# Mutating a nanobody against a MarR regulator

The target was a MarR transcriptional regulator from an unclassified Carnobacterium.

Target sequence: MNTNNYFLSFRTAVVSKKMHLFVMRQLAPLDITPEQWAVLSAIKETENTSQRILAELTEKDRPTVNRIMDVLLRKELVKKCVDEKDRRKTIISLTELGIKKIEAISLVIKKALTEMFKGLTESEIEHFLSTLQLIEKNIEE

Starting nanobody, numbered sequentially: QLQLVESGGGLVQAGGSMRLSCAASRNVGFNYSGWHRQAPGKQRELVAKIFMGIDDYADSVKGRFTISRDNTKNTVYLQMNSLKVEDTAVYYCAAITPRDGRLYWGQGTQVTVSS

In silico complex, binder last:
Amino acid sequence: MNTNNYFLSFRTAVVSKKMHLFVMRQLAPLDITPEQWAVLSAIKETENTSQRILAELTEKDRPTVNRIMDVLLRKELVKKCVDEKDRRKTIISLTELGIKKIEAISLVIKKALTEMFKGLTESEIEHFLSTLQLIEKNIEE
Amino acid sequence: QLQLVESGGGLVQAGGSMRLSCAASRNVGFNYSGWHRQAPGKQRELVAKIFMGIDDYADSVKGRFTISRDNTKNTVYLQMNSLKVEDTAVYYCAAITPRDGRLYWGQGTQVTVSS
């Protein structure tokens, strides 16, 4: 067994976890979880949506979406309105604060990735992606 | 595995409008979807992207192009207005599937803007 193959396999697992934790630490001051971010993003991309539609689009069960929605409402990132055409129907949309929250998250992610990959050339990143793809192909067959 | 098929390209006069569509073989969710282009003799460049509720654009197309996505139809769109001769290129759809994290590319659609 090639010793470098062992080190690469172990190092990749450890570094992948460290990269995830680094991003989560950068996001912590924004007081939003990945689940909340996913639902908020779905609301942004889906005009005049509802809790049922959000459950389908995010692939979460309805109780989970309801819990997340309660949090987003308390944080004033989203709002509920009655549908003008069907008053028994509730429409969910972003507030101005919700839009600003998504933009702040985007900025944090951009800065985190820029720092994470500082010192790497575009060619080095492309080569690394190609290497990962080959490894993946080998283990899927 | 994700398949992406672009359509809607063709010949258009400068100042005109055109909409490109990209049909995905499965739902791509709210992860990265984007449009890139490659003009003759140039490197492929990002034109527009949408990721987790944020759309973003190259400076050269801001205010003229709009990316959108309809996950109920597995389709990504690029609305191009006020087209310029400089927009002539092959346009490629790209998307990341959440299942494997790979970036997938369509085969491209030619957009030609005549003066």

All structures and binding outcomes here were computed predictions, not measurements.

## Round 1: tyrosine in place of Phe30, tryptophan in place of Gly53

With these mutations, predicted binding deteriorated versus the starting design, which remained the incumbent. In CDR1, Phe30 had rested against target Ala42, Glu45 and Leu57; tyrosine instead hydrogen-bonded to target Trp37. Trp53 made broad contact from CDR2, but the pose shifted and binder Ile50 and Phe51 lost their packing, suggesting that the added bulk displaced useful contacts.

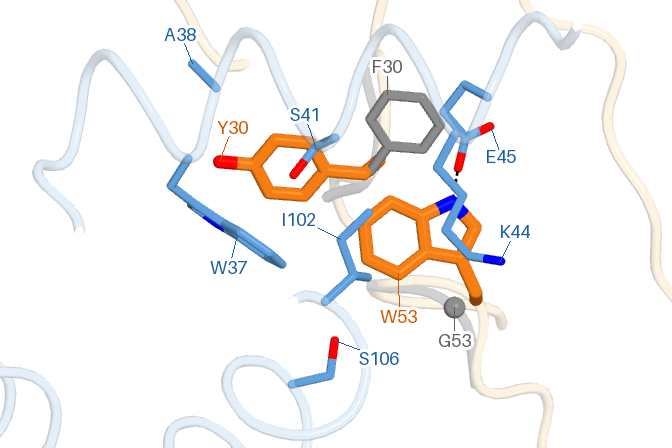
Trp53 and Tyr30 (orange) near target Trp37, Ser41 and Glu45 (blue), with the old residues (gray) overlaid on the new pose. Here and below, any dashes link polar atoms that lie close in one sampled model; the text counts only contacts that most of the models share.

## Round 2: threonine in place of Asp56, serine in place of Arg102

In the modelled complex, this pair was affinity-reducing and was dropped. Binder Asp56 had formed a salt bridge with target Lys110, and Arg102 with target Glu136 and Glu140. The short, neutral replacements kept none of these and the pose moved, so lost charge pairing was a likely cause.

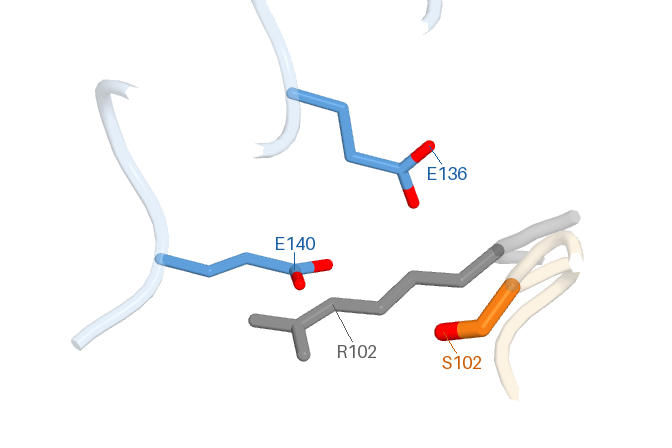
Serine in place of Arg102 near target Glu136 and Glu140, with the old binder overlaid on the new pose.

## Round 3: alanine in place of Phe51, arginine in place of Gly53

These mutations appeared to impair predicted binding severely, leaving the incumbent standing. Binder Phe51 had leaned on target Trp37, while the Gly53 backbone hydrogen-bonded to target Lys44 and Glu45. The variant could not be placed reliably; lost aromatic packing and crowding by arginine were both plausible.

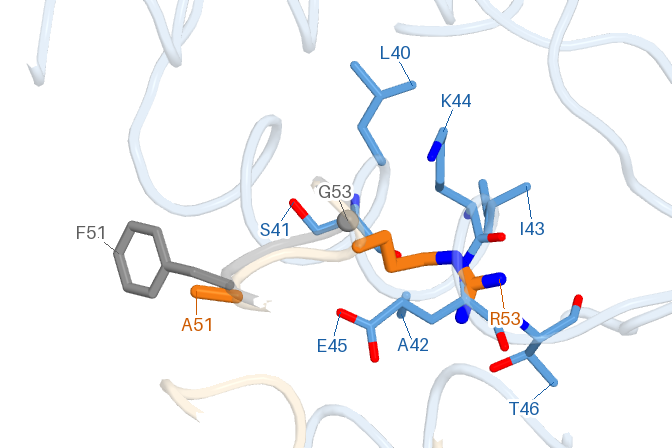
Binder Arg53 and Ala51, laid onto the earlier pose, with target Ser41, Lys44 and Glu45.

## Round 4: arginine in place of Phe30, asparagine in place of Asp100

This pair gave a far worse predicted binder and was discarded. No dependable pose emerged. Binder Asp100 had only grazed target Glu136, so introducing charge where Phe30 had met target Ala42 and Leu57 seemed the likelier problem, though neither mutation was isolated.

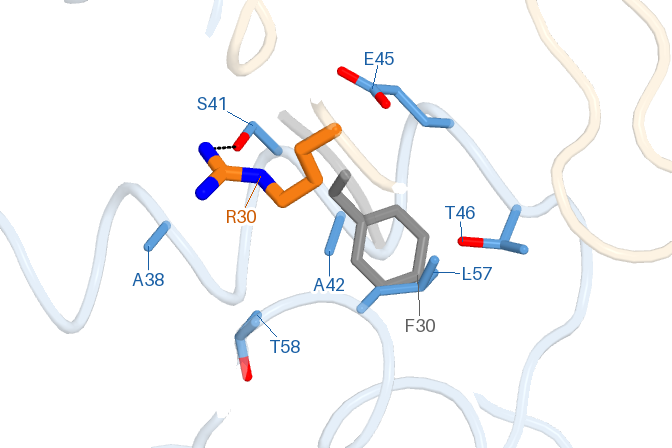
Arginine in place of Phe30, with target Ala42, Glu45 and Leu57.

## Round 5: serine in place of Gly53, threonine in place of Leu103

This set was predicted to outperform the incumbent and replaced it. Ser53 kept a backbone hydrogen bond to target Glu45 and nestled against Ser41. In CDR3, Thr103 hydrogen-bonded to target Gln133, where leucine had made no lasting contact. The pose shifted, bringing binder Ile54 onto target Trp37, Ile109 and Lys110 while Phe30 left target Glu45 and Leu57. Either small hydroxyl side chain could have helped.

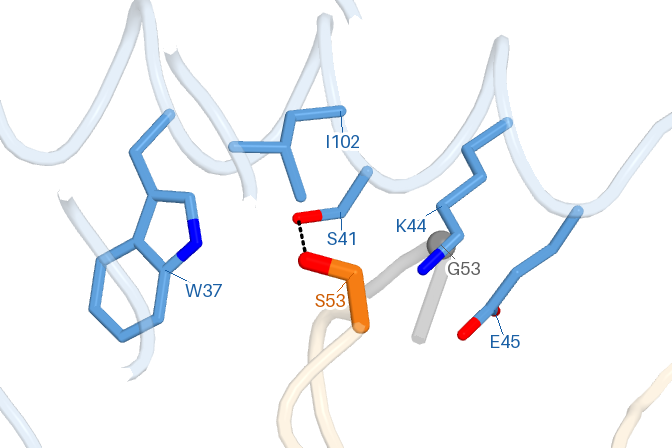
Serine in place of Gly53, with target Trp37, Ser41 and Glu45.

## Round 6: arginine in place of Ser53, valine in place of Ile54

With this pair, computed binding deteriorated sharply versus the incumbent, which stayed. The variant had no trustworthy pose. Arginine may have been too large for serine's place beside target Ser41, and valine may have underfilled isoleucine's patch on target Trp37 and Ile109.

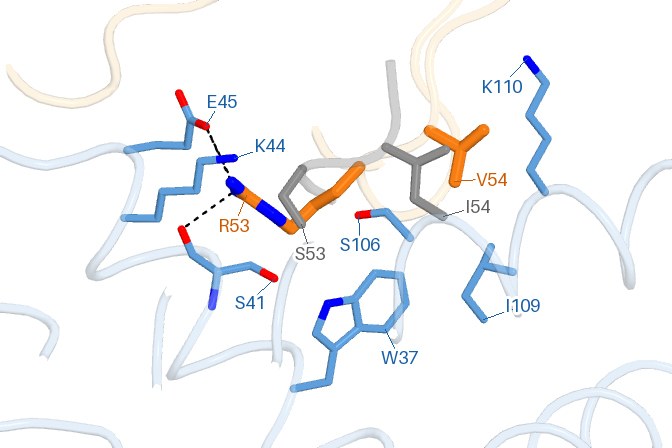
Binder Arg53 and Val54, with target Trp37, Ser41 and Ile109.

## Round 7: glutamine in place of Ile54, tyrosine in place of Asp55

For the modelled complex, this change was strongly affinity-reducing and was rejected. It made a hydrophobic packing residue polar and removed the carboxylate paired with target Lys110. Either loss could have mattered, but no reliable pose was available to inspect.

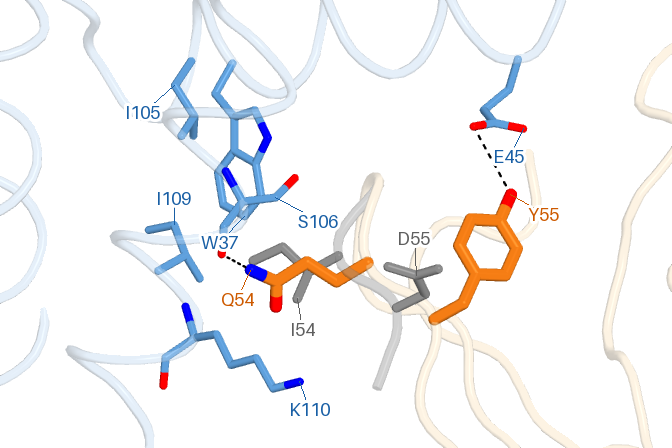
Binder Gln54 and Tyr55, with target Trp37, Ile109 and Lys110.

## Round 8: glutamine in place of Tyr32, serine in place of Pro98

These mutations appeared to improve predicted binding and were carried forward. Binder position 32 made no persistent contact before or after, and position 98 only brushed target Glu59 in both designs. Framework Asn71 gained a hydrogen bond to target Thr46, while Ser53 lost contacts with target Ser41 and Glu45. The contacts did not clearly explain the gain.

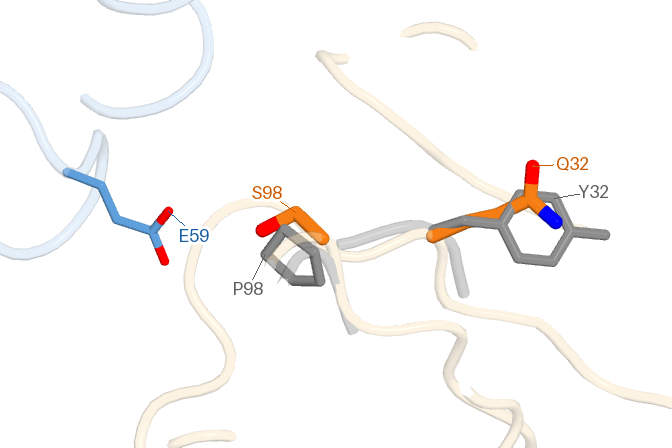
Binder Ser98 and Gln32, with target Glu59.

## Round 9: leucine in place of Phe30, glycine in place of Asn31

This pair gave a better predicted binder, the new incumbent. Phe30 had lain against target Ala38, whereas leucine settled on Thr58. Binder position 31 stayed unengaged. Elsewhere, binder Asn27 reached target Leu57, and Asn71 moved its hydrogen bond from target Thr46 to Glu45. A smaller hydrophobe, a more flexible backbone or both may have helped CDR1 fit.

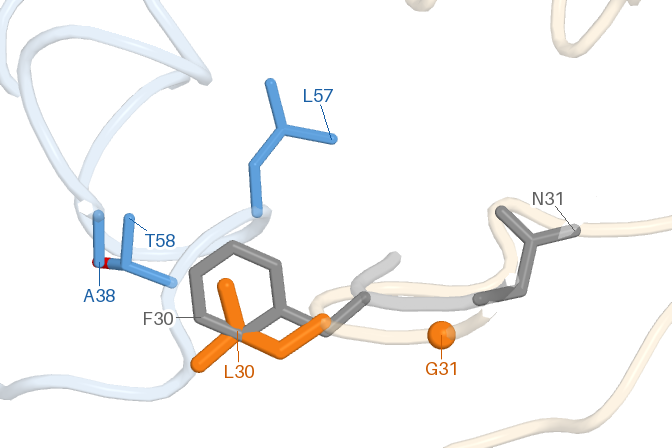
Binder Leu30 and Gly31, with target Ala38, Leu57 and Thr58.

## Round 10: aspartate in place of Ile54, asparagine in place of Asp55

This set was predicted to underperform the incumbent and was dropped. Asp54 took over the salt bridge to target Lys110, and Asn55 retained the backbone hydrogen bond. Isoleucine's packing against target Trp37, Ser106 and Ile109 disappeared, suggesting that charge pairing could not replace nonpolar coverage.

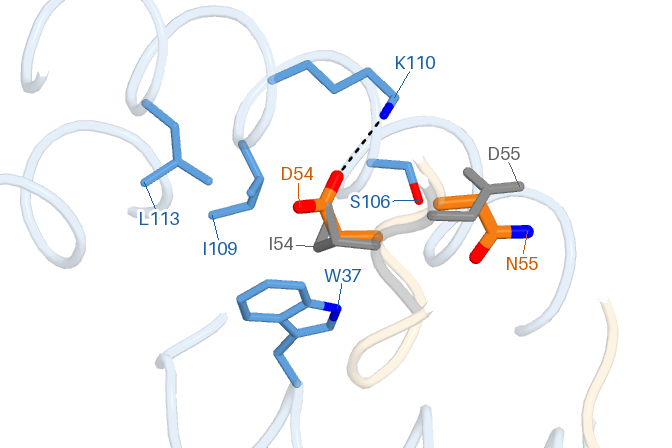
Binder Asp54 and Asn55, with target Trp37, Ile109 and Lys110.

## Round 11: methionine in place of Leu30, serine in place of Gly101

With these mutations, predicted binding held about steady, and the incumbent was kept. Met30 touched target Ala38 as well as Thr58. Ser101 preserved the backbone hydrogen bond to target Gln133 and added packing there and on Glu136 and Lys137. The extra contacts brought no evident net benefit.

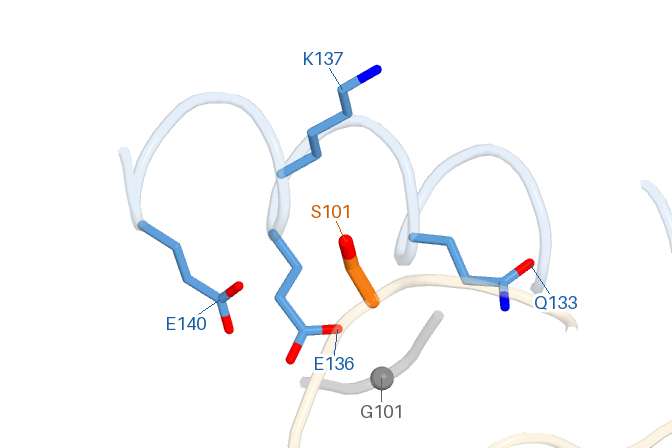
Serine in place of Gly101, with target Gln133, Glu136 and Lys137.

## Round 12: serine in place of Gly29, valine in place of Ile96

In the computed complex, this variant was heavily affinity-reducing and was discarded. Ser29 turned a glancing contact into a hydrogen bond with the target's Leu57 backbone, while binder position 96 remained marginal. Binder Ser98 lost the hydrogen bond it had by then formed with target Glu59. These changes hardly explained so large a drop; CDR1 may have needed glycine's backbone freedom.

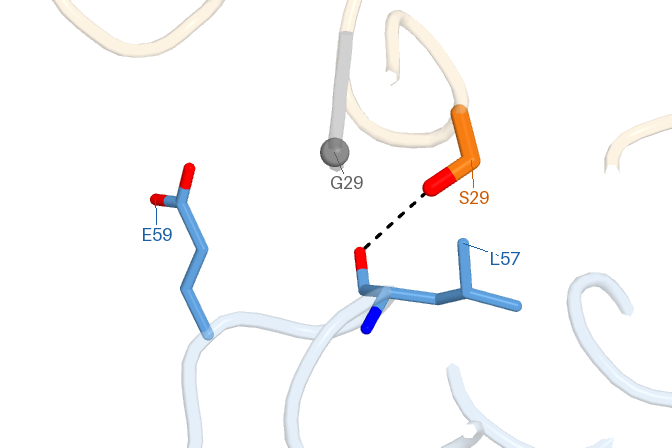
Serine in place of Gly29, with target Leu57 and Glu59.

## Round 13: tyrosine in place of Ile50, alanine in place of Met52

These mutations appeared to impair modelled binding greatly and were rejected. Met52 had covered target Trp37 and Ala38, with backbone hydrogen bonds to Trp37 and Ser41; alanine scarcely reached that helix. Tyr50 gained a hydrogen bond to target Glu45, but binder Asn27, Ile54 and Arg69 each lost packing. Uncovering target Trp37 probably contributed.

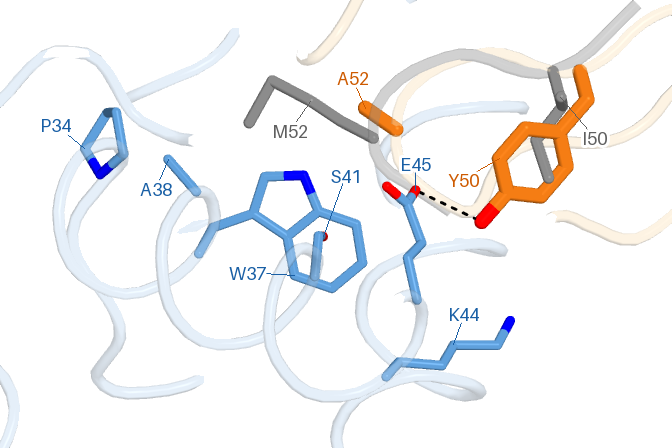
Binder Ala52 and Tyr50, with target Trp37, Ala38 and Glu45.

## Round 14: glycine in place of Ser53, proline in place of Ser98

This double reversion gave a worse predicted binder, so both serines stayed. Their respective hydrogen bonds to target Ser41 and Glu59 vanished, suggesting that at least one had been useful.

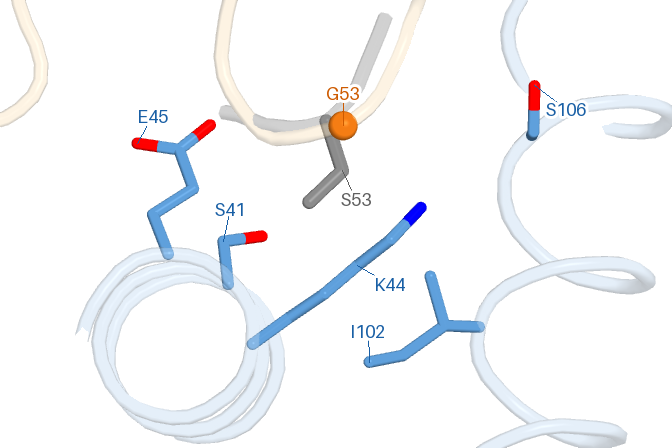
Glycine in place of Ser53, with target Ser41, Lys44 and Glu45.

## Round 15: isoleucine in place of Asn27, lysine in place of Asp100

This set was predicted to roughly match the incumbent and was not adopted. Ile27 kept the contact with target Leu57 and added Glu56. Lys100, like aspartate, merely skirted target Glu136 and Glu140, perhaps too loosely for the charge reversal to matter.

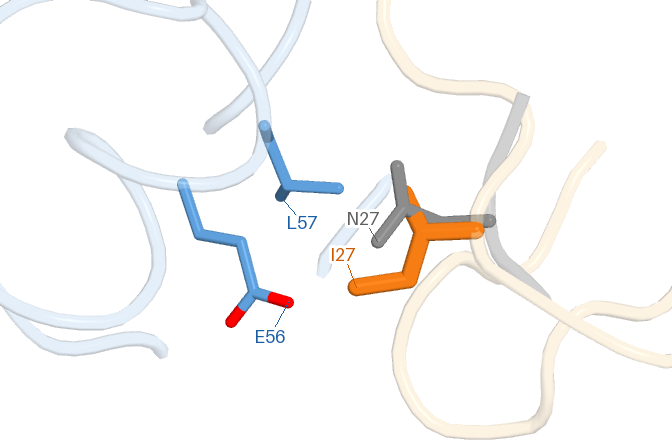
Isoleucine in place of Asn27, with target Glu56 and Leu57.

## The final design

The round 9 design was best overall, with far better predicted binding than the start. It carried Leu30, Gly31, Gln32, Ser53, Ser98 and Thr103.

Final sequence: QLQLVESGGGLVQAGGSMRLSCAASRNVGLGQSGWHRQAPGKQRELVAKIFMSIDDYADSVKGRFTISRDNTKNTVYLQMNSLKVEDTAVYYCAAITSRDGRTYWGQGTQVTVSS

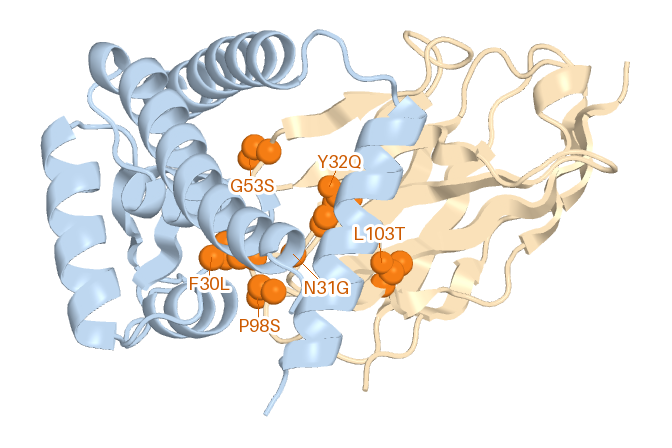
The final complex, with the target pale blue, the binder pale orange and mutated side chains as orange spheres.

## What the predictions favored

Because mutations came in pairs, individual preferences remained inferences. The predictions favored a hydrophobic CDR2 core, with Met52 on target Trp37 and Ala38, and Ile54 on target Trp37 and Ile109. Between them, a small serine at 53 suited target Ser41. In CDR1, they favored leucine or methionine at 30 against target Thr58, flanked by glycines.

Complementary polar groups surrounded this core. Binder Asp55, Arg69 and Arg99 paired with target Lys110, Glu45 and Glu59, respectively, while binder Asn71, Ser98 and Thr103 hydrogen-bonded to target Glu45, Glu59 and Gln133.

The predictions disfavored variants with bulk at binder position 53, tyrosine or arginine at 30, serine at 29, alanine at 51 or 52, polar residues at 54, or the charges at 56 and 102 removed. New contacts did not make up for disturbing the packing around target Trp37.